Substitutions in a minibinder against a DUF3168 domain-containing protein from Nocardiopsis

Target sequence: MVAWLAERLPEVRVCTKLPAAERLREELPVVRVRRAPGGQSTHAGETTVLFELDALDTDPEVVWATTRAATEELVALSTRFYQNVLVDDVRLHSGPGQATHPDPELYRTFQIVRLASRSDG

Starting binder sequence: GPPRIRGEGSLKENLKILKKILKKYLSKKEAKKVIKEIKKNVNKDYYKHSMDFSNNYSVSILIDKLPSGRKLVMVSIFKNGKRVVLFIIKLPPQ

The predicted pose of the binder on its target:
Amino acid sequence: MVAWLAERLPEVRVCTKLPAAERLREELPVVRVRRAPGGQSTHAGETTVLFELDALDTDPEVVWATTRAATEELVALSTRFYQNVLVDDVRLHSGPGQATHPDPELYRTFQIVRLASRSDG
Amino acid sequence: GPPRIRGEGSLKENLKILKKILKKYLSKKEAKKVIKEIKKNVNKDYYKHSMDFSNNYSVSILIDKLPSGRKLVMVSIFKNGKRVVLFIIKLPPQ
């Protein structure tokens, strides 16, 4: 997931952990990807995984453009073979929506994306 | 961090400024290729393209139609994979 998005969106800092506060603004726009609970996340029988995506920027229009780009490029994984996994379906599970961030100059969006991959059949 | 530059005015005016910025990093021919690619695709609601150039430079273009109806054009210049410029164009609704 992270590697695909980073490959497809070189203009976005894609990470699993936000840069430190003093460096964050230098790295914008940023998308943070984290695995979320609630999917079927067994390594041997994996059929679905949920991922949380946060987009951040000081410009709200850039945040929303970054949000849409992240969704579009992740959905493009659907029905593709990537890193020895057949990805059946990637779709928006919830959001995107505006969220808050402790720094008042940062705009943040939050969305959950569902990835389904082929399991032993 | 890398300079973030916001263009004002018409597409034509923004592209003149962008071309000057591109020429600081790319050859004249390479800069024209980026400008041409933007002009060709600016009417699309979503467009994403990356171009590799000499001396480990690359350029990424993102075009997106905002909910307001405005069009955002983001152009990033990279040296050795590190962004050195982010240029942002905001166009009025069509």

None of these binders has been made or tested, so every structure and binding effect below is a prediction.

1. p.Ser60Gln is predicted to destabilize the complex severely. Binder Ser60, on strand 3, hydrogen bonds to Glu11 in a target loop, and with glutamine there the binder has no reliable placement. Glutamine can also donate a hydrogen bond, so the likely problem is fitting a longer side chain where a small hydroxyl already reaches. The starting design stays.

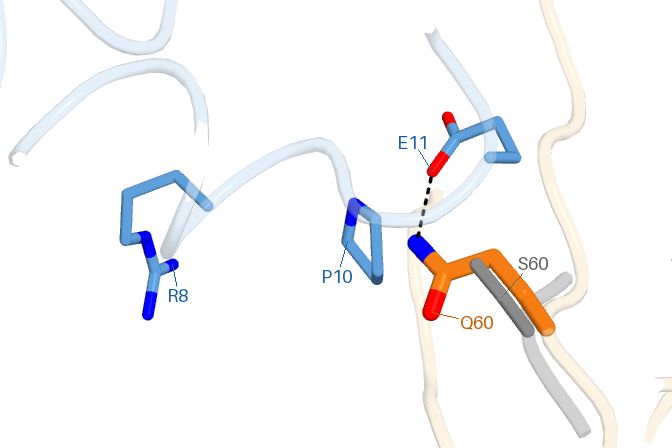
Binder p.Ser60Gln near target Arg8, Pro10 and Glu11, with the old side chain gray, the new one orange and target residues blue. Dashes in these pictures mark polar contacts in a single prediction; the text counts only contacts that most of the models share.

2. p.Lys48Pro/p.Leu66Met/p.Phe78Leu leaves predicted affinity about the same and is not kept. Binder Lys48, on strand 2, packs against target Leu9 and forms a salt bridge with Glu11, whereas proline only grazes Glu73. Met66 still lies against target Glu61, and Leu78 keeps target Pro10 but lets go of Glu11. New contacts may compensate: binder Ser60 meets Pro10, Ser76 meets Glu11, and Arg83 hydrogen bonds to the target's Glu27 backbone.

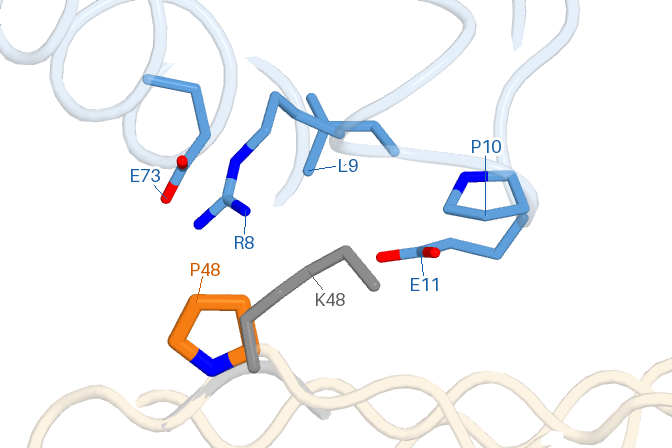
Binder p.Lys48Pro with target Arg8, Leu9, Pro10, Glu11 and Glu73.

3. p.Arg4His is strongly disfavored by the calculation. Binder Arg4, on strand 1, forms a salt bridge with Asp57 on a target strand, and the histidine variant finds no dependable binding position. Histidine is shorter and mostly neutral at physiological pH, so it probably cannot replace that pairing. Arginine stays.

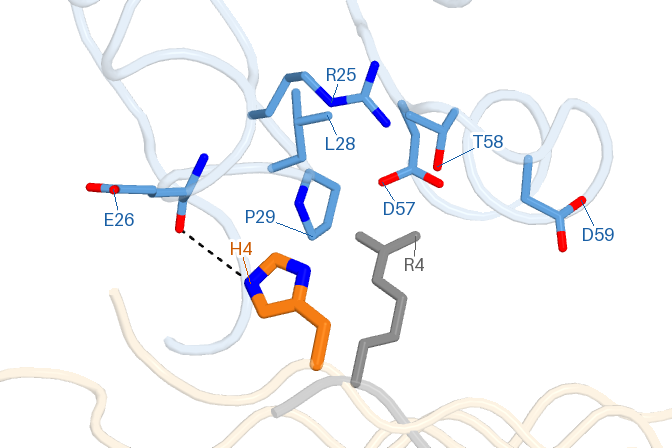
Binder p.Arg4His among target Glu26, Leu28, Asp57 and Asp59.

4. p.Arg4Lys comes out far behind in the prediction and is dropped. Lysine preserves the positive charge that faces target Asp57, yet the binder's placement becomes uncertain. This suggests that charge is not enough: arginine reaches farther, and its flat guanidinium group can donate hydrogen bonds in a geometry that a single amine cannot copy.

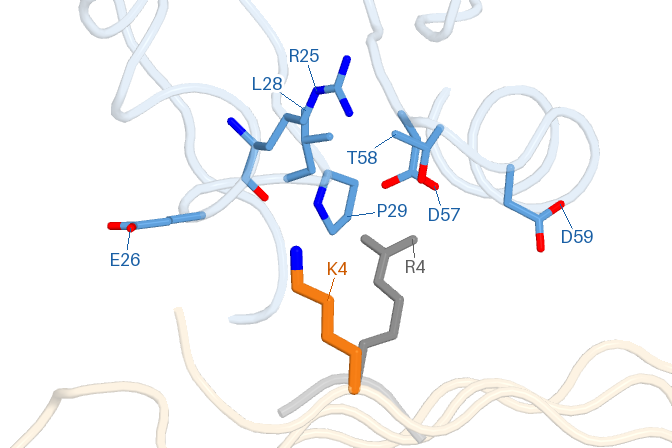
Binder p.Arg4Lys, overlaid on the earlier design's pose, near target Leu28, Asp57 and Asp59.

5. With p.Asp64Lys, predicted affinity decreases sharply. Binder Asp64, on strand 3, rests against Ala65 and Arg68 of a target helix and makes a salt bridge with the arginine. The lysine variant has no trustworthy docked structure. A long, positive side chain beside Arg68 plausibly brings both repulsion and crowding, and the substitution is discarded.

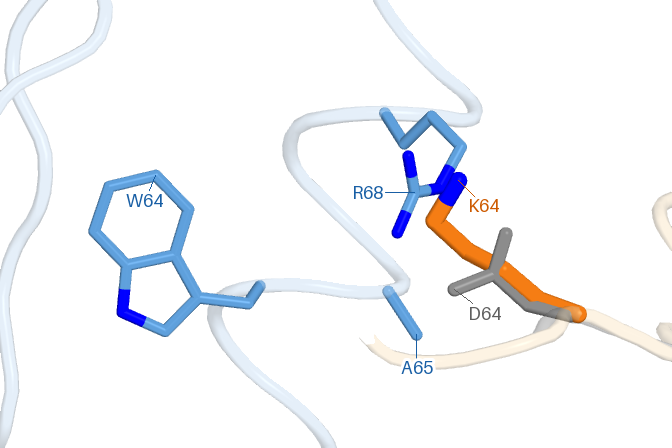
Binder p.Asp64Lys, overlaid on the earlier design's pose, beside target Trp64, Ala65 and Arg68.

6. p.Arg4Leu makes the modelled interaction much weaker, and is not carried forward. The salt bridge to target Asp57 gives way to a complex that cannot be placed with confidence. Leucine offers neither charge nor hydrogen bond donors, and hydrophobic bulk is apparently a poor partner for this carboxylate.

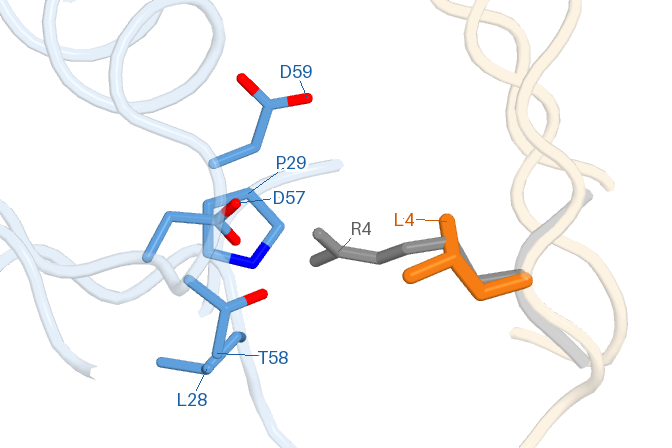
Binder p.Arg4Leu, overlaid on the earlier design's pose, near target Leu28, Pro29 and Asp57.

7. p.Arg6Lys/p.Asp64His/p.Phe78Tyr is disfavored by the calculation, so the starting design remains the best design so far. Beforehand, binder Arg6 just brushes target Asp59, Asp64 pairs with target Arg68, and Phe78 on strand 4 covers target Pro10 and Glu11. Afterward there is no reliable arrangement to inspect. A ring at position 64 or an added hydroxyl at 78 could fit badly, but the three effects cannot be separated.

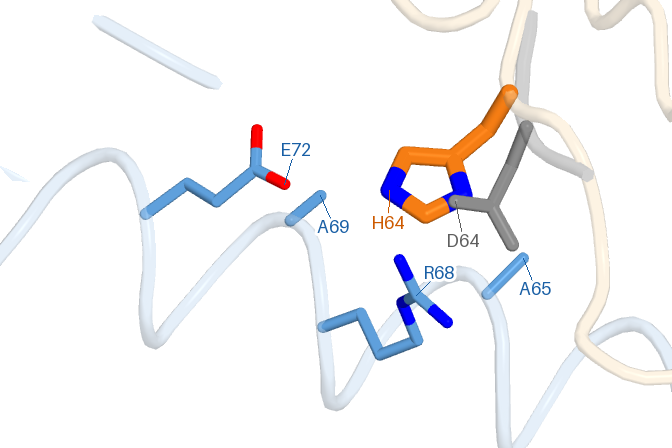
Binder p.Asp64His beside target Ala65, Arg68, Ala69 and Glu72.

8. p.Pro2Tyr/p.Ser76Asn/p.Arg83Met is predicted to destabilize the complex greatly and is set aside. Binder Pro2 and Ser76 make only glancing contact with target Glu26 and Glu11, respectively, while Arg83 on strand 5 hydrogen bonds to the target backbone at Glu11 and Leu28. The variant lacks a settled binding mode. Methionine cannot donate those bonds, making it a reasonable suspect, although the other substitutions also add bulk near the target.

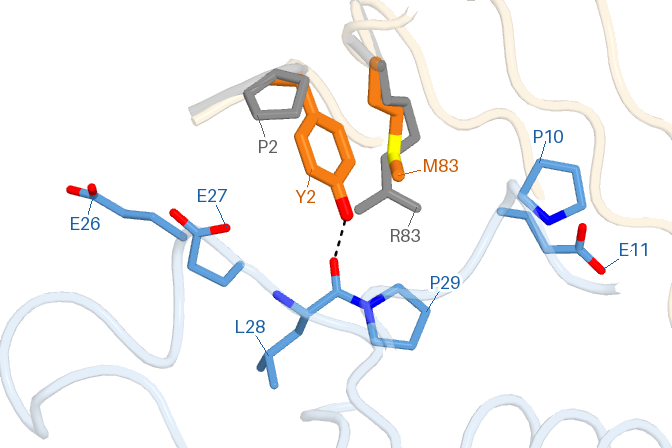
Binder p.Arg83Met and p.Pro2Tyr with target Pro10, Glu11, Glu26 and Leu28.

9. p.Arg4Glu brings a large decrease in predicted affinity. It puts a negative charge where the binder paired with target Asp57, and no convincing complex results. Repulsion is plausible, but neutral and positive replacements also fare very poorly, so the common cause seems to be the loss of arginine itself. Arg4 is retained.

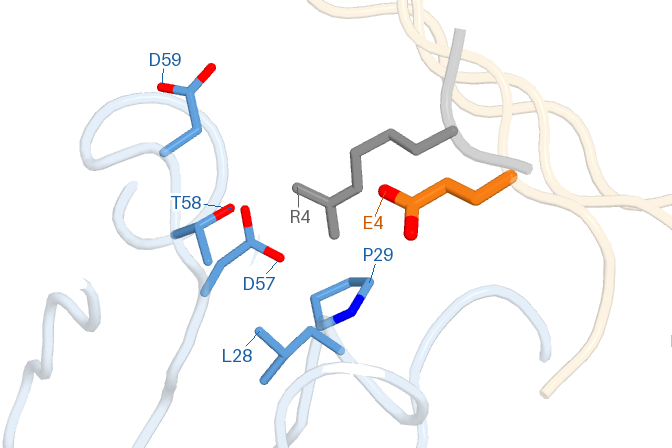
Binder p.Arg4Glu near target Asp57, Thr58 and Asp59.

10. p.Arg70Lys comes out ahead in the prediction and becomes the best design so far. Binder position 70, on strand 4, keeps its salt bridge to Glu61 on the target helix, and the lysine also packs against that residue. Elsewhere, binder Leu66 gains contact with target Trp64, and binder Asp45 gains a backbone hydrogen bond to target Arg68. The benefit may come from this neighborhood settling differently in this particular sequence, since the charge pairing is unchanged.

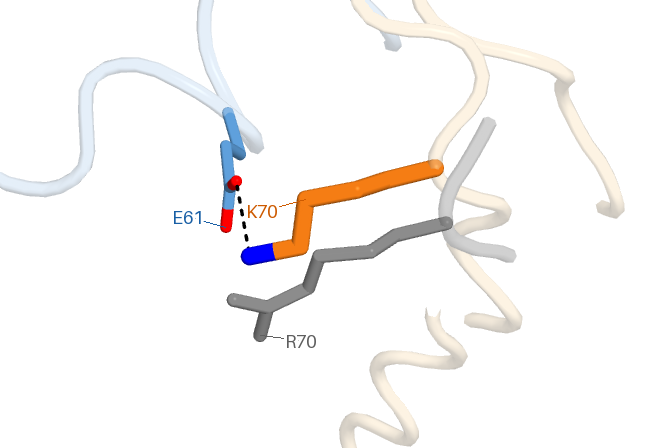
Binder p.Arg70Lys with target Glu61.

11. p.Gly1Thr/p.Arg4Ser/p.Asp45Gln is heavily disfavored against the Lys70 design, which stays. Binder Ser4 has no steady partner, whereas Arg4 bridged to target Asp57 and hydrogen bonded to the Leu28 backbone. Gln45 loses the backbone bond to target Arg68, and Thr1 only skims target Glu26 and Glu27. The binder shifts, its Arg6 switching from target Asp59 to Asp57 and its Lys48 leaving target Leu9 and Glu11. Losing Arg4 is the likeliest cause, given the earlier single substitutions.

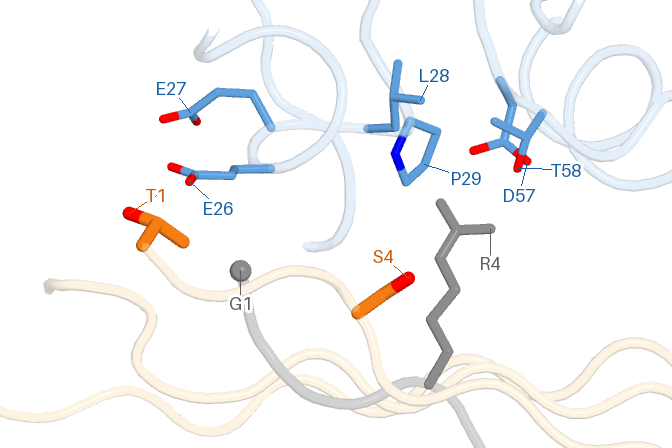
Binder p.Arg4Ser and p.Gly1Thr with target Glu26, Glu27, Leu28 and Asp57.

12. The modelled interaction gets much weaker with p.Gly1Leu/p.Asp45Glu/p.Leu66Ala, and none of these is kept. Binder Leu1 packs against target Glu26 and Glu45 forms a salt bridge with target Arg68, both attractive on paper. However, Ala66 on strand 3 reaches only target Glu61, where leucine also covered Trp64 and Ala65. Binder Lys48 also loses its bridge to target Glu11 and approaches the like-charged Arg8. Lost hydrophobic cover may outweigh the gains, though it is not tested alone.

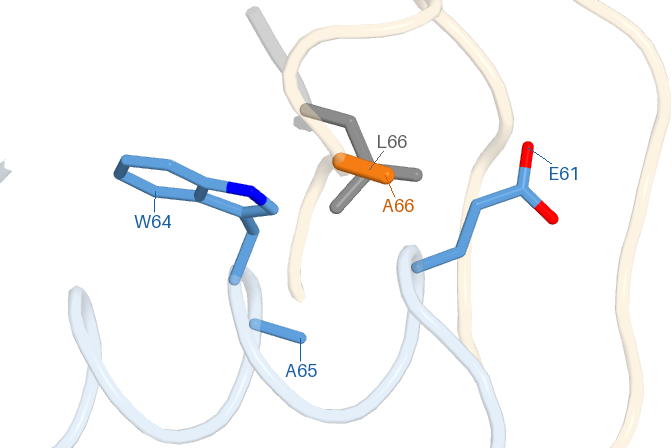
Binder p.Leu66Ala against target Glu61, Trp64 and Ala65.

13. p.Tyr46Leu falls far behind in the prediction and is rejected. Binder Tyr46, on strand 2, lies across Arg68, Ala69 and Glu72 of the target helix and hydrogen bonds to Glu73. Leucine retains only the Glu72 contact, and binder Lys48 again trades its salt bridge with target Glu11 for a spot near Arg8. The site appears to suit a broad ring with a polar tip, neither of which leucine supplies.

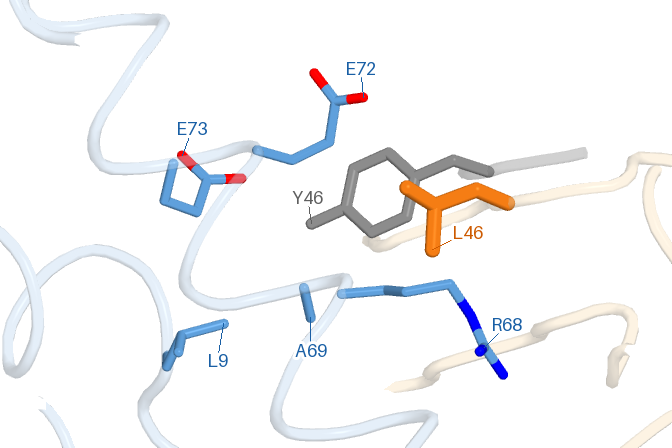
Binder p.Tyr46Leu with target Arg68, Ala69, Glu72 and Glu73.

14. p.Met74Tyr is predicted to be strongly destabilizing, so methionine stays. Binder Met74, on strand 4, packs against target Val62, but tyrosine meets target Glu11 instead. The whole binder moves, losing the contact between its Tyr46 and target Ala69 and the salt bridge between its Arg6 and target Asp59. A rigid, hydroxyl-tipped ring probably cannot occupy the nonpolar space that flexible methionine fills.

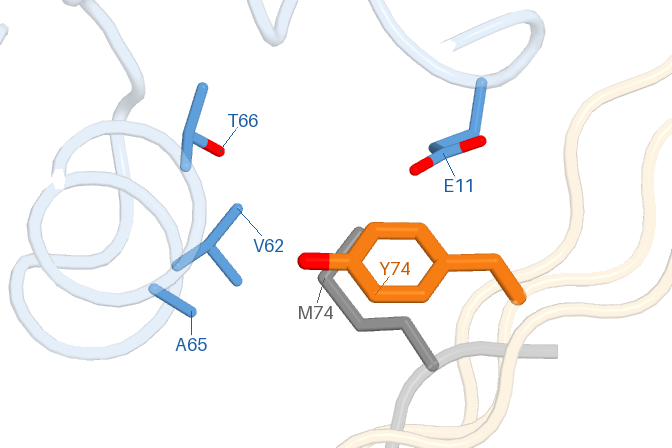
Binder p.Met74Tyr near target Glu11, Val62, Ala65 and Thr66.

15. With p.Gly1Ser/p.Ser50Thr/p.Asp64Val, predicted affinity increases greatly, and this becomes the best design so far. Binder Ser1 now packs against target Glu26, and Thr50 on strand 2 lightly touches target Pro10. Val64 gives up the salt bridge to target Arg68 but still rests against it and Ala65, while binder Tyr46 and Leu72 add packing with target Glu73 and Glu61, respectively. Valine favors strands and may suit the alanine methyl and arginine's hydrocarbon stem. No substitution can be credited individually, but the Arg68 salt bridge is evidently dispensable here.

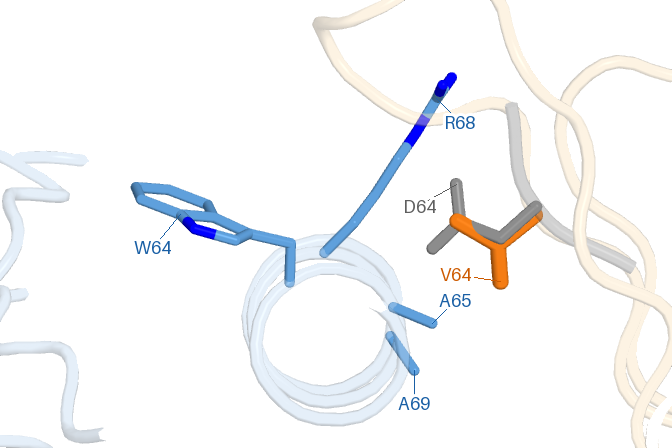
Binder p.Asp64Val against target Trp64, Ala65, Arg68 and Ala69.

16. p.Ser1Gly/p.Lys48Tyr/p.Ser60Asn comes out behind the new best design in the prediction and is dropped. Binder Tyr48 spreads over target Arg8, Leu9, Glu11 and Glu73, hydrogen bonding to Glu11 and the Arg8 backbone, but it cannot make lysine's salt bridge. Asn60 loses serine's hydrogen bond to target Glu11, and Gly1 has only a faint contact with target Glu26. The ring's wider footprint seems not to repay these losses, and the result is consistent with trial 1 in favoring serine at 60.

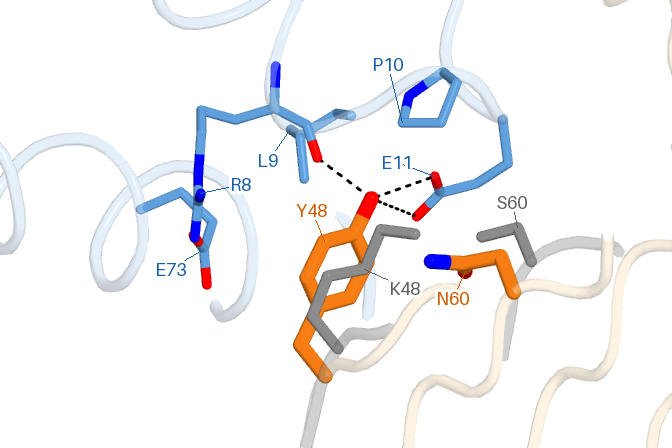
Binder p.Lys48Tyr and p.Ser60Asn with target Arg8, Leu9, Glu11 and Glu73.

17. p.Lys70Arg is essentially neutral in the calculation, so lysine stays. The restored arginine keeps the salt bridge to target Glu61 and packs against it. Binder Arg4 regains a hydrogen bond to the target's Leu28 backbone, while binder Leu72 loses target Ala65. Lysine's advantage in trial 10 therefore appears to depend on the surrounding sequence, and the contacts do not clearly explain why.

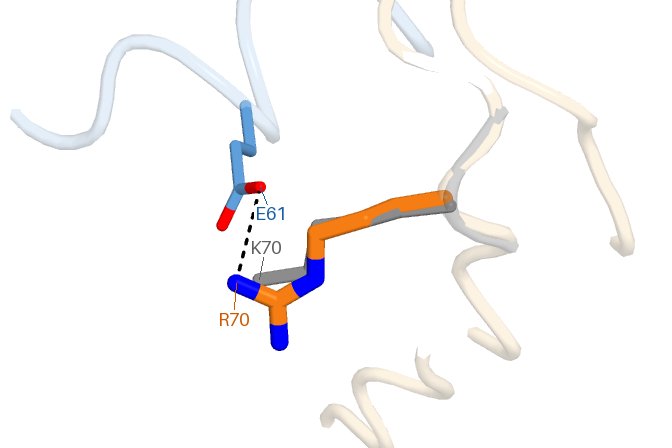
Binder p.Lys70Arg with target Glu61.

The best design overall is the one from trial 15, p.Gly1Ser/p.Ser50Thr/p.Asp64Val/p.Arg70Lys relative to the start. It comes out far ahead of the starting binder in the prediction, with a confidently modelled interface.

Final binder sequence: SPPRIRGEGSLKENLKILKKILKKYLSKKEAKKVIKEIKKNVNKDYYKHTMDFSNNYSVSILIVKLPSGKKLVMVSIFKNGKRVVLFIIKLPPQ

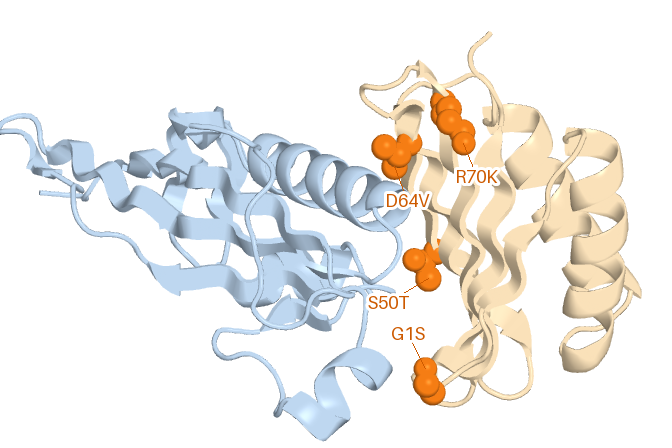
The whole final complex, with the target pale blue, the binder pale orange and side chains that differ from the start as orange spheres.

For this target, the predictions favor positive charges aimed at its acidic residues. Binder position 4 wants arginine specifically, facing target Asp57, while position 70 accepts lysine or arginine against target Glu61. Binder Lys90 also pairs with target Asp59 and Glu61, though it is never varied. Around target Glu11, the favored design has a small hydroxyl at binder position 60, Phe78 for packing and Arg83 for backbone hydrogen bonds. Binder Lys48 adds a salt bridge there, which can be lost without predicted cost in at least one combination.

Along the target helix, the predictions favor close, largely nonpolar packing: binder Tyr46 over Ala69 with a hydrogen bond to Glu73, flexible Met74 against Val62, and a side chain the size of leucine or methionine at 66. Compact Val64 against target Ala65 and Arg68 is favored in company with binder Ser1 and Thr50. The calculations argue against replacing binder Arg4, lengthening Ser60, placing lysine at 64, swapping Tyr46 for leucine or putting tyrosine at 74, and, less directly, against trimming Leu66 to alanine.